# Designing a nanobody against a Nocardioides HEAT repeat protein

The target is a HEAT repeat domain-containing protein from Nocardioides sp. KC13.

Target sequence: MIATATELLGLLADESPESVRRIRHDTAPAEVWLEVLQRAPEHADTVALNKALPLTVLRVLAKSEDSRVRFAVVQKKRLSSDLLTQLATDPDEGIRLAVAEHRNTAQSTLRTLATDSWDRVRDAAERRLEDKSGS

Starting nanobody, numbered sequentially along the chain: QVQLVESGGGLVQAGGSLRLSCAASGITIGFYDMGWYRQAPGKERELVAGILPMSSLKYYADSVKGRFTISRDNAKNTVYLQMNSLKPEDTAVYYCAATRTLDDDLDYWGQGTQVTVSS

Predicted starting complex, target first:
Amino acid sequence: MIATATELLGLLADESPESVRRIRHDTAPAEVWLEVLQRAPEHADTVALNKALPLTVLRVLAKSEDSRVRFAVVQKKRLSSDLLTQLATDPDEGIRLAVAEHRNTAQSTLRTLATDSWDRVRDAAERRLEDKSGS
Amino acid sequence: QVQLVESGGGLVQAGGSLRLSCAASGITIGFYDMGWYRQAPGKERELVAGILPMSSLKYYADSVKGRFTISRDNAKNTVYLQMNSLKPEDTAVYYCAATRTLDDDLDYWGQGTQVTVSS
């Protein structure tokens, strides 16, 4: 567990394999992540790679101007359906494709993606709607 | 068919420099943990340096920190290792590796390039 922003900044500066493992896997309070994002916004792409980020932190990262950060968010397996619905309108087509393929995407969101401008997104959404309609 | 092709190895005197390159095909390196590993005769393969996917964060073994720099050029799909202040103990075969941390344990390895540092 990472307890403070100072500790996390120290791990980010340490540049060791052990510090990187902790950055990727340790839990931390939401305020620790959010403080680091304010003090060191250049690390947002690394913070987004942590596997235990709280939903409040994911919501902030989902609004990043850096599509790499938003793409890391959409890859989280336990993303909420409302955040997926938000990401379904992302300007980056790769992010919209990831939403169409995500297990937690709501059926109504898939219907919207089935009308997407990019055929890869439409096809992915249609496959998911066909799988779900068997219920 | 993922390929990682290392180049830039060779013989160099202690204190010298080399730059290793790892050209990748069949993957987009920005989505992988890219790393350099080395294996000296009679020793286990060890991590030298790594760079995180979609990130500028780099990490190094203690033995090379301050002397080696890993970098990535996404446009050329290539990872580099700049090796400065080389020592005889840096003599090893150097391997490029790609691990996809988002999808678990898929590892890709290059064939290796020999680096020999003479005293």
């Amino acid at each position: 567990m990472i307890a403070t922003a100072t500790e996390l900044l120290g791990l980010l500066a340490d540049e060791s394999p052990e510090s990187v493992r902790r950055i990727r896997h340790d839990t931390a309070p939401a305020e620790v992540w959010l403080e680091v994002l304010q003090r060191a916004p250049e690390h947002a792409d690394t913070v987004a790679l942590n596997k235990a980020l709280p939903l409040t932190v994911l919501r902030v990262l989902a609004k990043s101007e850096d599509s790499r950060v938003r793409f890391a968010v959409v890859q989280k397996k336990r993303l909420s359906s409302d955040l997926l619905t938000q990401l379904a309108t992302d300007p980056d087509e790769g992010i919209r494709l990831a939403v169409a393929e995500h297990r937690n995407t709501a059926q109504s969101t898939l219907r919207t993606l089935a009308t997407d401008s990019w055929d890869r997104v439409r096809d992915a959404a249609e496959r998911r709607l066909e799988d779900k309609s068997g219920s | 068919q993922v390929q990682l092709v290392e180049s830039g190895g060779g013989l160099v005197q202690a204190g010298g420099s080399l730059r290793l390159s790892c050209a990748a095909s069949g993957i987009t390196i920005g989505f992988y943990d890219m790393g350099w590993y080395r294996q000296a005769p009679g020793k286990e393969r060890e991590l030298v340096a790594g760079i995180l996917p979609m990130s500028s964060l780099k990490y190094y073994a203690d033995s090379v920190k301050g002397r080696f720099t890993i970098s990535r050029d996404n446009a050329k799909n290539t990872v580099y290792l700049q090796m400065n202040s080389l020592k005889p103990e840096d003599t090893a075969v150097y391997y490029c590796a790609a691990t996809r941390t988002l999808d678990d344990d898929l590892d890709y390895w290059g064939q290796g390039t020999q680096v020999t540092v003479s005293s």

Every structure and binding outcome here is a computed prediction, not a measurement.

## F31Y and K58Y

Up, down or flat: where does predicted binding go with F31Y and K58Y?

Result: Down. In the starting design, CDR1's Phe31 rests against target Phe71, and CDR2's Lys58 grazes target Glu15. The mutant cannot be placed reliably, so neither tyrosine can be singled out. The starting design remains the parent.

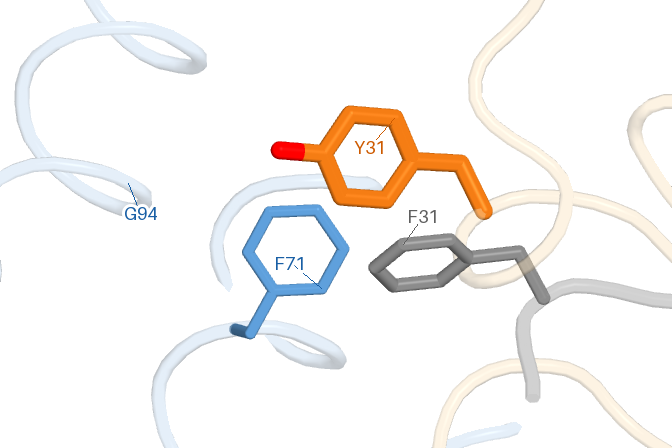
F31Y near target Phe71, with the old side chain gray, the new one orange and target residues blue. These views use one predicted model apiece and draw its polar contacts as dashes; the description keeps to bonds found in a majority of the models.

## S56T, L57K and T99G

What would you expect from S56T, L57K and T99G?

Result: Expect stronger binding, probably. In CDR2, Leu57 lay against target Leu12 and Thr46. Lys57 lies along target Val20 and Thr46 and hydrogen-bonds to the backbone of Leu12 and Asp14. Lysine plausibly suits this helix end, offering both a hydrocarbon stem and an amine for backbone carbonyls.

Position 56 still only brushes target Asp45, and CDR3's position 99 makes no lasting contact. Binder Tyr60 gains packing against target Glu15, while binder Tyr59 loses Ser16 and Lys65 loses its bond to Asp14. All three swaps share the credit and enter the new parent.

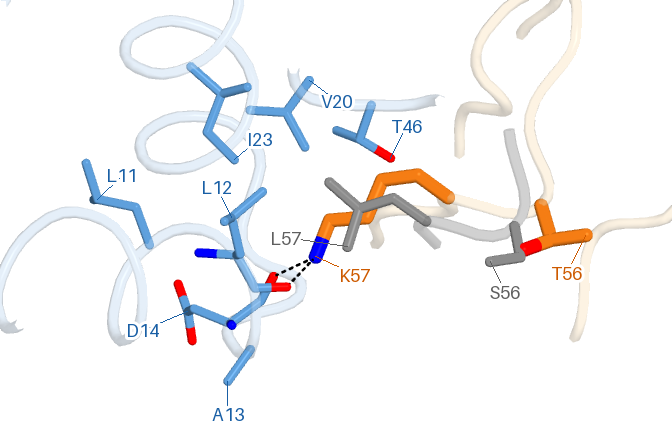
L57K and S56T with target Leu12, Asp14, Val20 and Thr46.

## F31V and D103M

How should F31V and D103M affect complex formation?

Result: It is predicted to be strongly disfavoured. The smaller Val31 still meets target Phe71. In CDR3, Asp103 had no stable contact, whereas Met103 reaches target Pro17 and Arg21. Meanwhile, binder Lys57 loses target Val20. Added contacts evidently need not make a better design, and the parent stays.

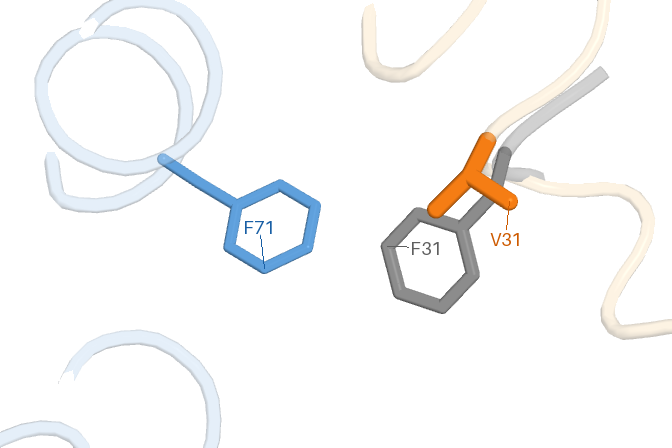
F31V beside target Phe71.

## M54L and D103S

Are M54L and D103S expected to enhance or reduce affinity?

Result: They are expected to reduce it sharply. CDR2's Met54 sits against target Phe71 and Ala72 in the parent, while Asp103 has no regular partner. The mutant yields no dependable pose to show which swap matters, and both are dropped.

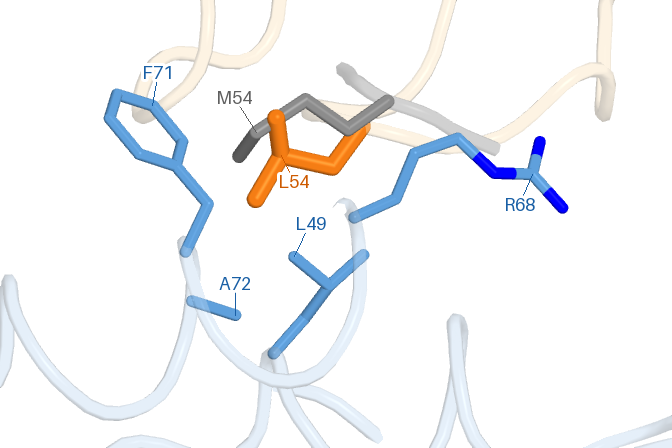
M54L among target Leu49, Arg68, Phe71 and Ala72.

## K57R and D103S

Are K57R and D103S predicted to strengthen or weaken binding?

Result: They are predicted to weaken it greatly, and the mutant's placement is uncertain. Arginine keeps the charge of Lys57, but its broad tip may fit poorly against the backbone of target Leu12 and Asp14. Losing binder Asp103 could equally be responsible. The parent stands.

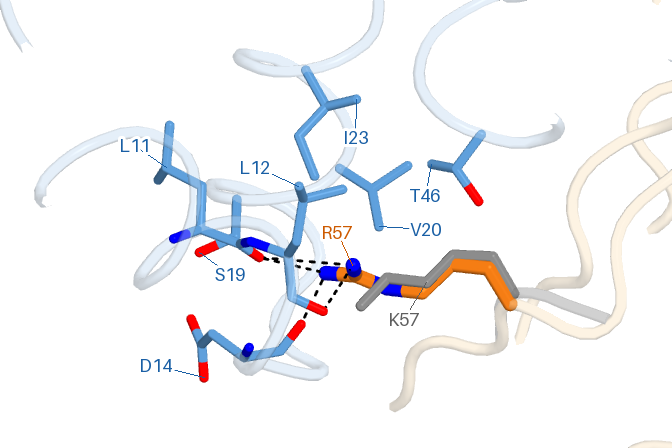
K57R near target Leu12, Asp14, Val20 and Thr46.

## K57R and Y59L

Does K57R with Y59L give stronger predicted binding than the parent?

Result: No, it falls steeply, with no trustworthy pose. Besides replacing Lys57 again, this mutant removes the CDR2 ring that covers target Glu15, Pro17 and Val20. Leucine may be too small for that surface, though its effect is not separated from arginine's. Neither is kept.

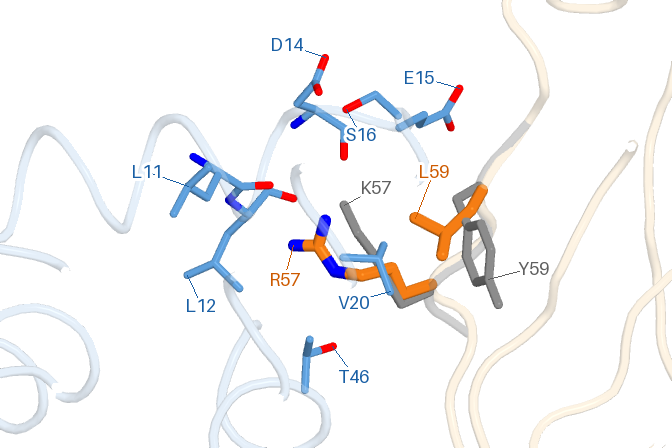
K57R and Y59L laid onto the parent's pose, near target Leu12, Asp14, Glu15 and Val20.

## D33Y and L52E

Is predicted binding up, down or flat with D33Y and L52E?

Result: Far down, and no clear pose emerges. CDR1's Asp33 forms a salt bridge with target Arg24, and CDR2's Leu52 nestles against target Val20, Arg24 and Leu49. The swaps remove that charge pair and put a carboxylate on a largely nonpolar patch, both plausible costs. The parent is retained.

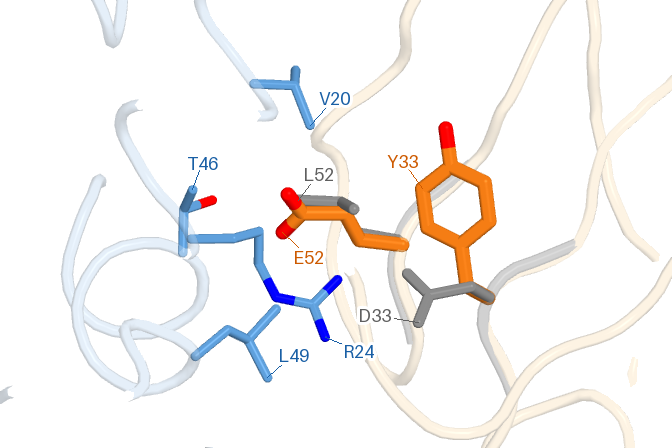
D33Y and L52E laid onto the parent's pose, with target Val20, Arg24 and Leu49.

## K58E and D104E

What should we expect from K58E and D104E?

Result: Expect much weaker binding. Lys58 only skims target Glu15, and CDR3's Asp104 only skims target His25. Glu58 might be repelled by Glu15, but the mutant has no reliable pose, and such light contacts explain little. Both swaps are discarded.

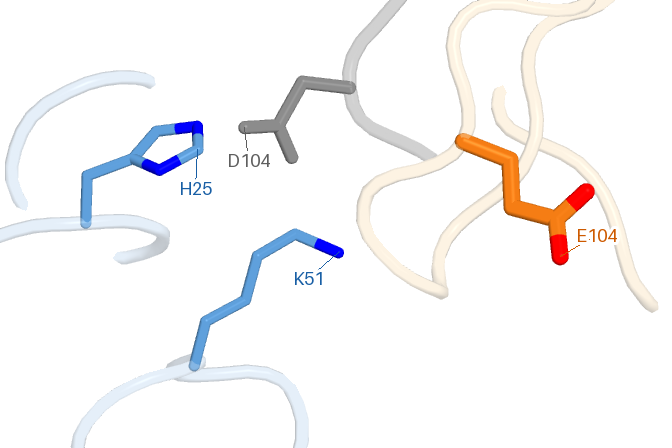
D104E laid onto the parent's pose, near target His25 and Lys51.

## P53M and L102Y

What do P53M and L102Y do to complex formation?

Result: They are predicted to leave it about unchanged. CDR2's Pro53 leans on target Leu49, which Met53 hardly reaches. CDR3's Leu102 had no firm contact, and Tyr102 just grazes target Lys51. Binder Met54 trades target Ala72 for Arg68, while Ser55 and Thr56 gain contact with target Asp45. Gains and losses may cancel, and the parent stays.

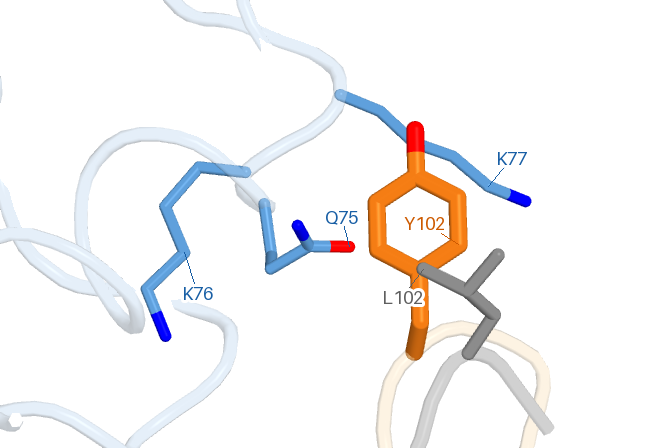
L102Y near target Gln75, Lys76 and Lys77.

## K58Y, L102I and D103G

Should K58Y, L102I and D103G raise or lower affinity?

Result: They are expected to lower it greatly, leaving the pose unresolved. Of the original residues, only Lys58 has even a light contact, with target Glu15, so contacts do not explain the loss. Binder Asp103 might help shape CDR3, but that is conjecture. Nothing carries forward.

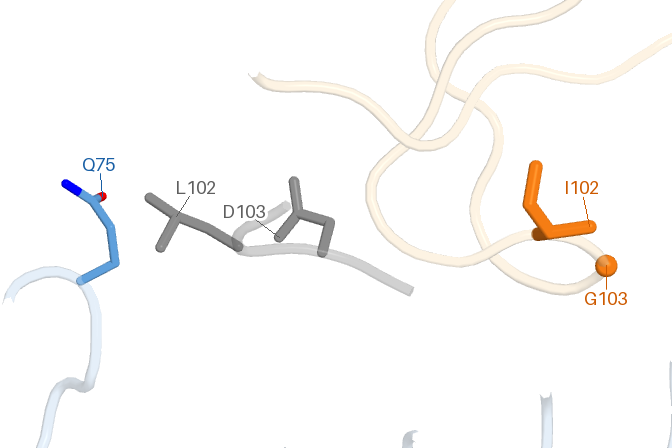
L102I and D103G laid onto the parent's pose, near target Gln75.

## M54L and T101G

Do M54L and T101G strengthen or weaken predicted binding?

Result: They strengthen it. Leu54 keeps methionine's nonpolar contacts with target Phe71 and Ala72. CDR3's Thr101 brushed target Arg24 and Lys51, while Gly101 holds no lasting contact. Binder Ser55 gains packing against target Asp45, and Leu102 against Val20, perhaps because glycine lets CDR3 resettle.

Both swaps join the parent. Since leucine is tolerated here, the earlier loss with M54L and D103S points toward D103S.

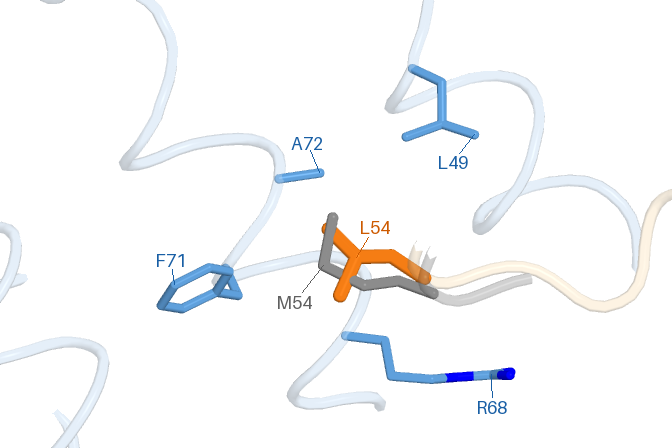
M54L with target Leu49, Arg68, Phe71 and Ala72.

## P53R, K58T and D103T

Are P53R, K58T and D103T predicted to improve on the parent?

Result: No, modelled binding is far weaker and the pose is unreliable. Pro53 now lightly touches target Arg24 and Leu49, so arginine could bring like charges together. The mutant also gives up Lys58, beside target Glu15, and Asp103, leaving the cause open. The parent holds.

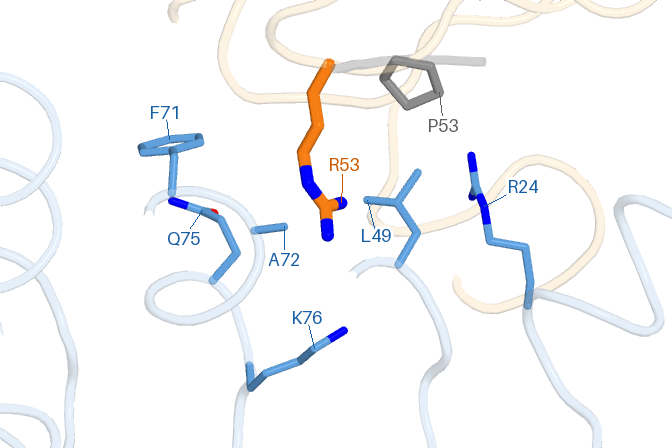
P53R near target Arg24, Leu49, Phe71 and Gln75.

## L52D and S55D

Up, down or flat: what is predicted for L52D and S55D?

Result: Steeply down, with no convincing pose. Leu52 covers target Val20 and Leu49, while CDR2's Ser55 lies against target Asp45 and hydrogen-bonds to Thr46. One new carboxylate would face hydrophobic side chains and the other a fellow acid, both probably unfavourable. Neither is kept.

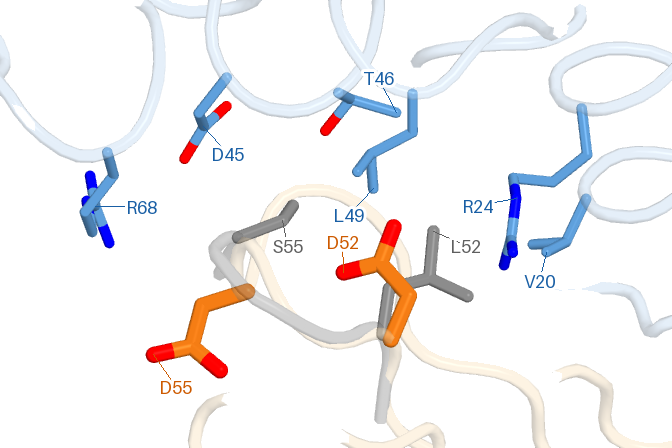
L52D and S55D laid onto the parent's pose, with target Val20, Asp45, Thr46 and Leu49.

## G30L and K58T

What would you expect with G30L and K58T?

Result: Expect roughly unchanged binding. CDR1's position 30 makes no sustained contact as glycine or leucine, and Thr58 grazes target Glu15 as lysine did. Position 58 thus appears not to need a positive charge. The parent is unchanged.

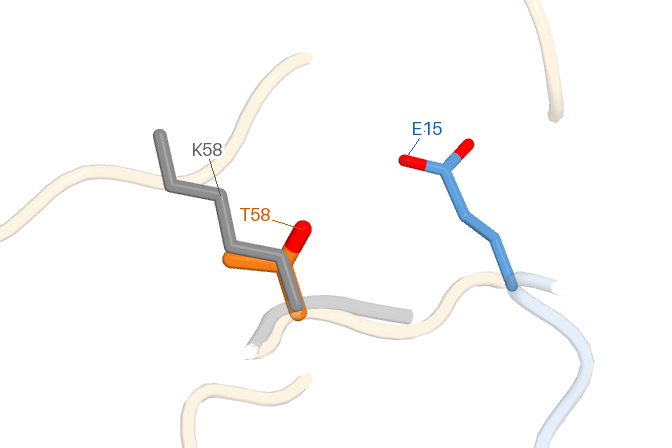
K58T beside target Glu15.

## G30L and L102K

How does complex formation respond to G30L and L102K?

Result: It is predicted to be favoured. Leu30 again has no stable target contact. Leu102 lay against target Val20, Arg21 and Arg24, whereas Lys102 hydrogen-bonds through its backbone to target Lys51, despite a like charge nearby at Lys77. Binder Gly101 also gains a backbone bond to Lys51, Thr56 bonds to target Asp45, and Leu52 regains Arg24.

The previous mutant suggests G30L does little, making L102K the likelier contributor, perhaps by repositioning CDR3. Both enter the parent.

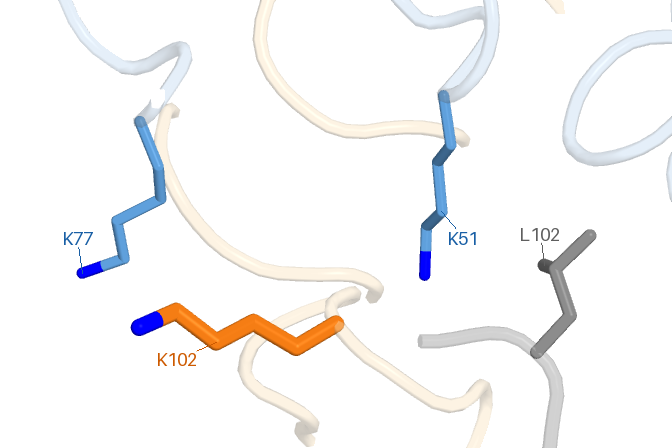
L102K near target Lys51 and Lys77, with the old binder laid onto the new pose.

## D33L and D104N

Are D33L and D104N expected to be affinity-enhancing or affinity-reducing?

Result: They are expected to be strongly reducing, and the mutant finds no settled pose. Leucine cannot replace Asp33's salt bridge with target Arg24, a likely cost. Asp104 only brushes target His25, but neutralizing it removes another negative charge facing a basic region. The parent stays.

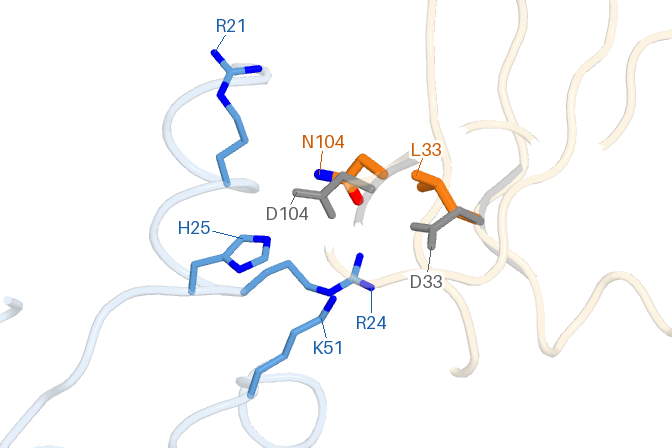
D33L and D104N laid onto the parent's pose, near target Arg21, Arg24, His25 and Lys51.

## S55I, K57V and K58R

Are S55I, K57V and K58R predicted to strengthen or weaken binding?

Result: They are predicted to weaken it greatly, with the pose in doubt. Isoleucine lacks Ser55's hydroxyl for target Thr46, and valine cannot make Lys57's bonds to the backbone of target Leu12 and Asp14. Those losses seem likelier causes than K58R, which keeps the charge beside target Glu15. None is adopted.

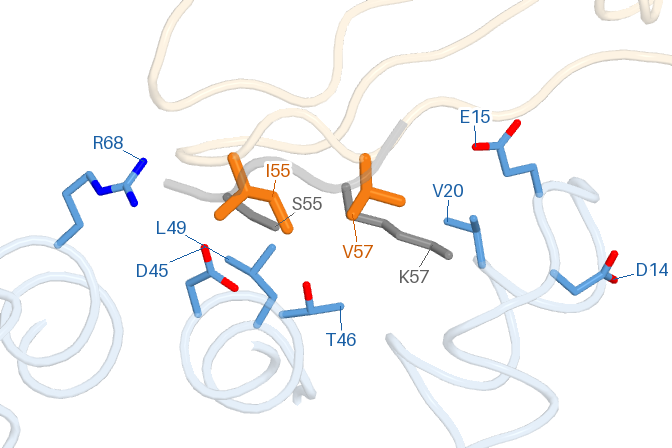
S55I and K57V near target Asp14, Val20, Asp45 and Thr46.

## The best design

The best design carries G30L, M54L, S56T, L57K, T99G, T101G and L102K. Its predicted binding is far better than the starting design's, and its interface is modelled with confidence.

Final sequence: QVQLVESGGGLVQAGGSLRLSCAASGITILFYDMGWYRQAPGKERELVAGILPLSTKKYYADSVKGRFTISRDNAKNTVYLQMNSLKPEDTAVYYCAAGRGKDDDLDYWGQGTQVTVSS

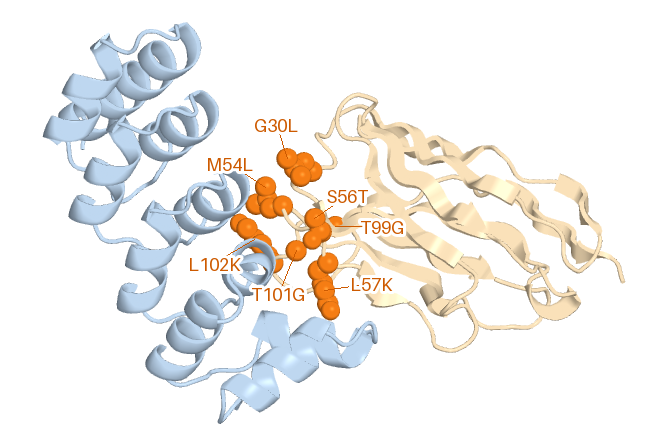
The final complex, with the target pale blue, the binder pale orange and side chains that differ from the start as orange spheres.

## What this target wants

The predictions favor an interface centred on CDR2, though no swap was tested alone. Nonpolar binder side chains cover the target's helices: Leu52 at Val20 and Leu49, Leu54 and Phe31 at Phe71, and Tyr59 and framework Leu47 at Pro17.

Polar contacts surround them. The favored binder has small hydroxyl side chains at 55 and 56 for target Thr46 and Asp45, lysine at 57 for the backbone of Leu12 and Asp14, and aspartate at 33 for Arg24. Framework Tyr60 pairs backbone to backbone with target Glu15, while Gly101 and Lys102 present their backbone to target Lys51.

The predictions argue against acids at binder positions 52 and 55, arginine or valine at 57, and replacing Phe31 or Asp33. They also favor keeping Asp103 and Asp104: despite little direct contact, every mutant that alters either fares far worse.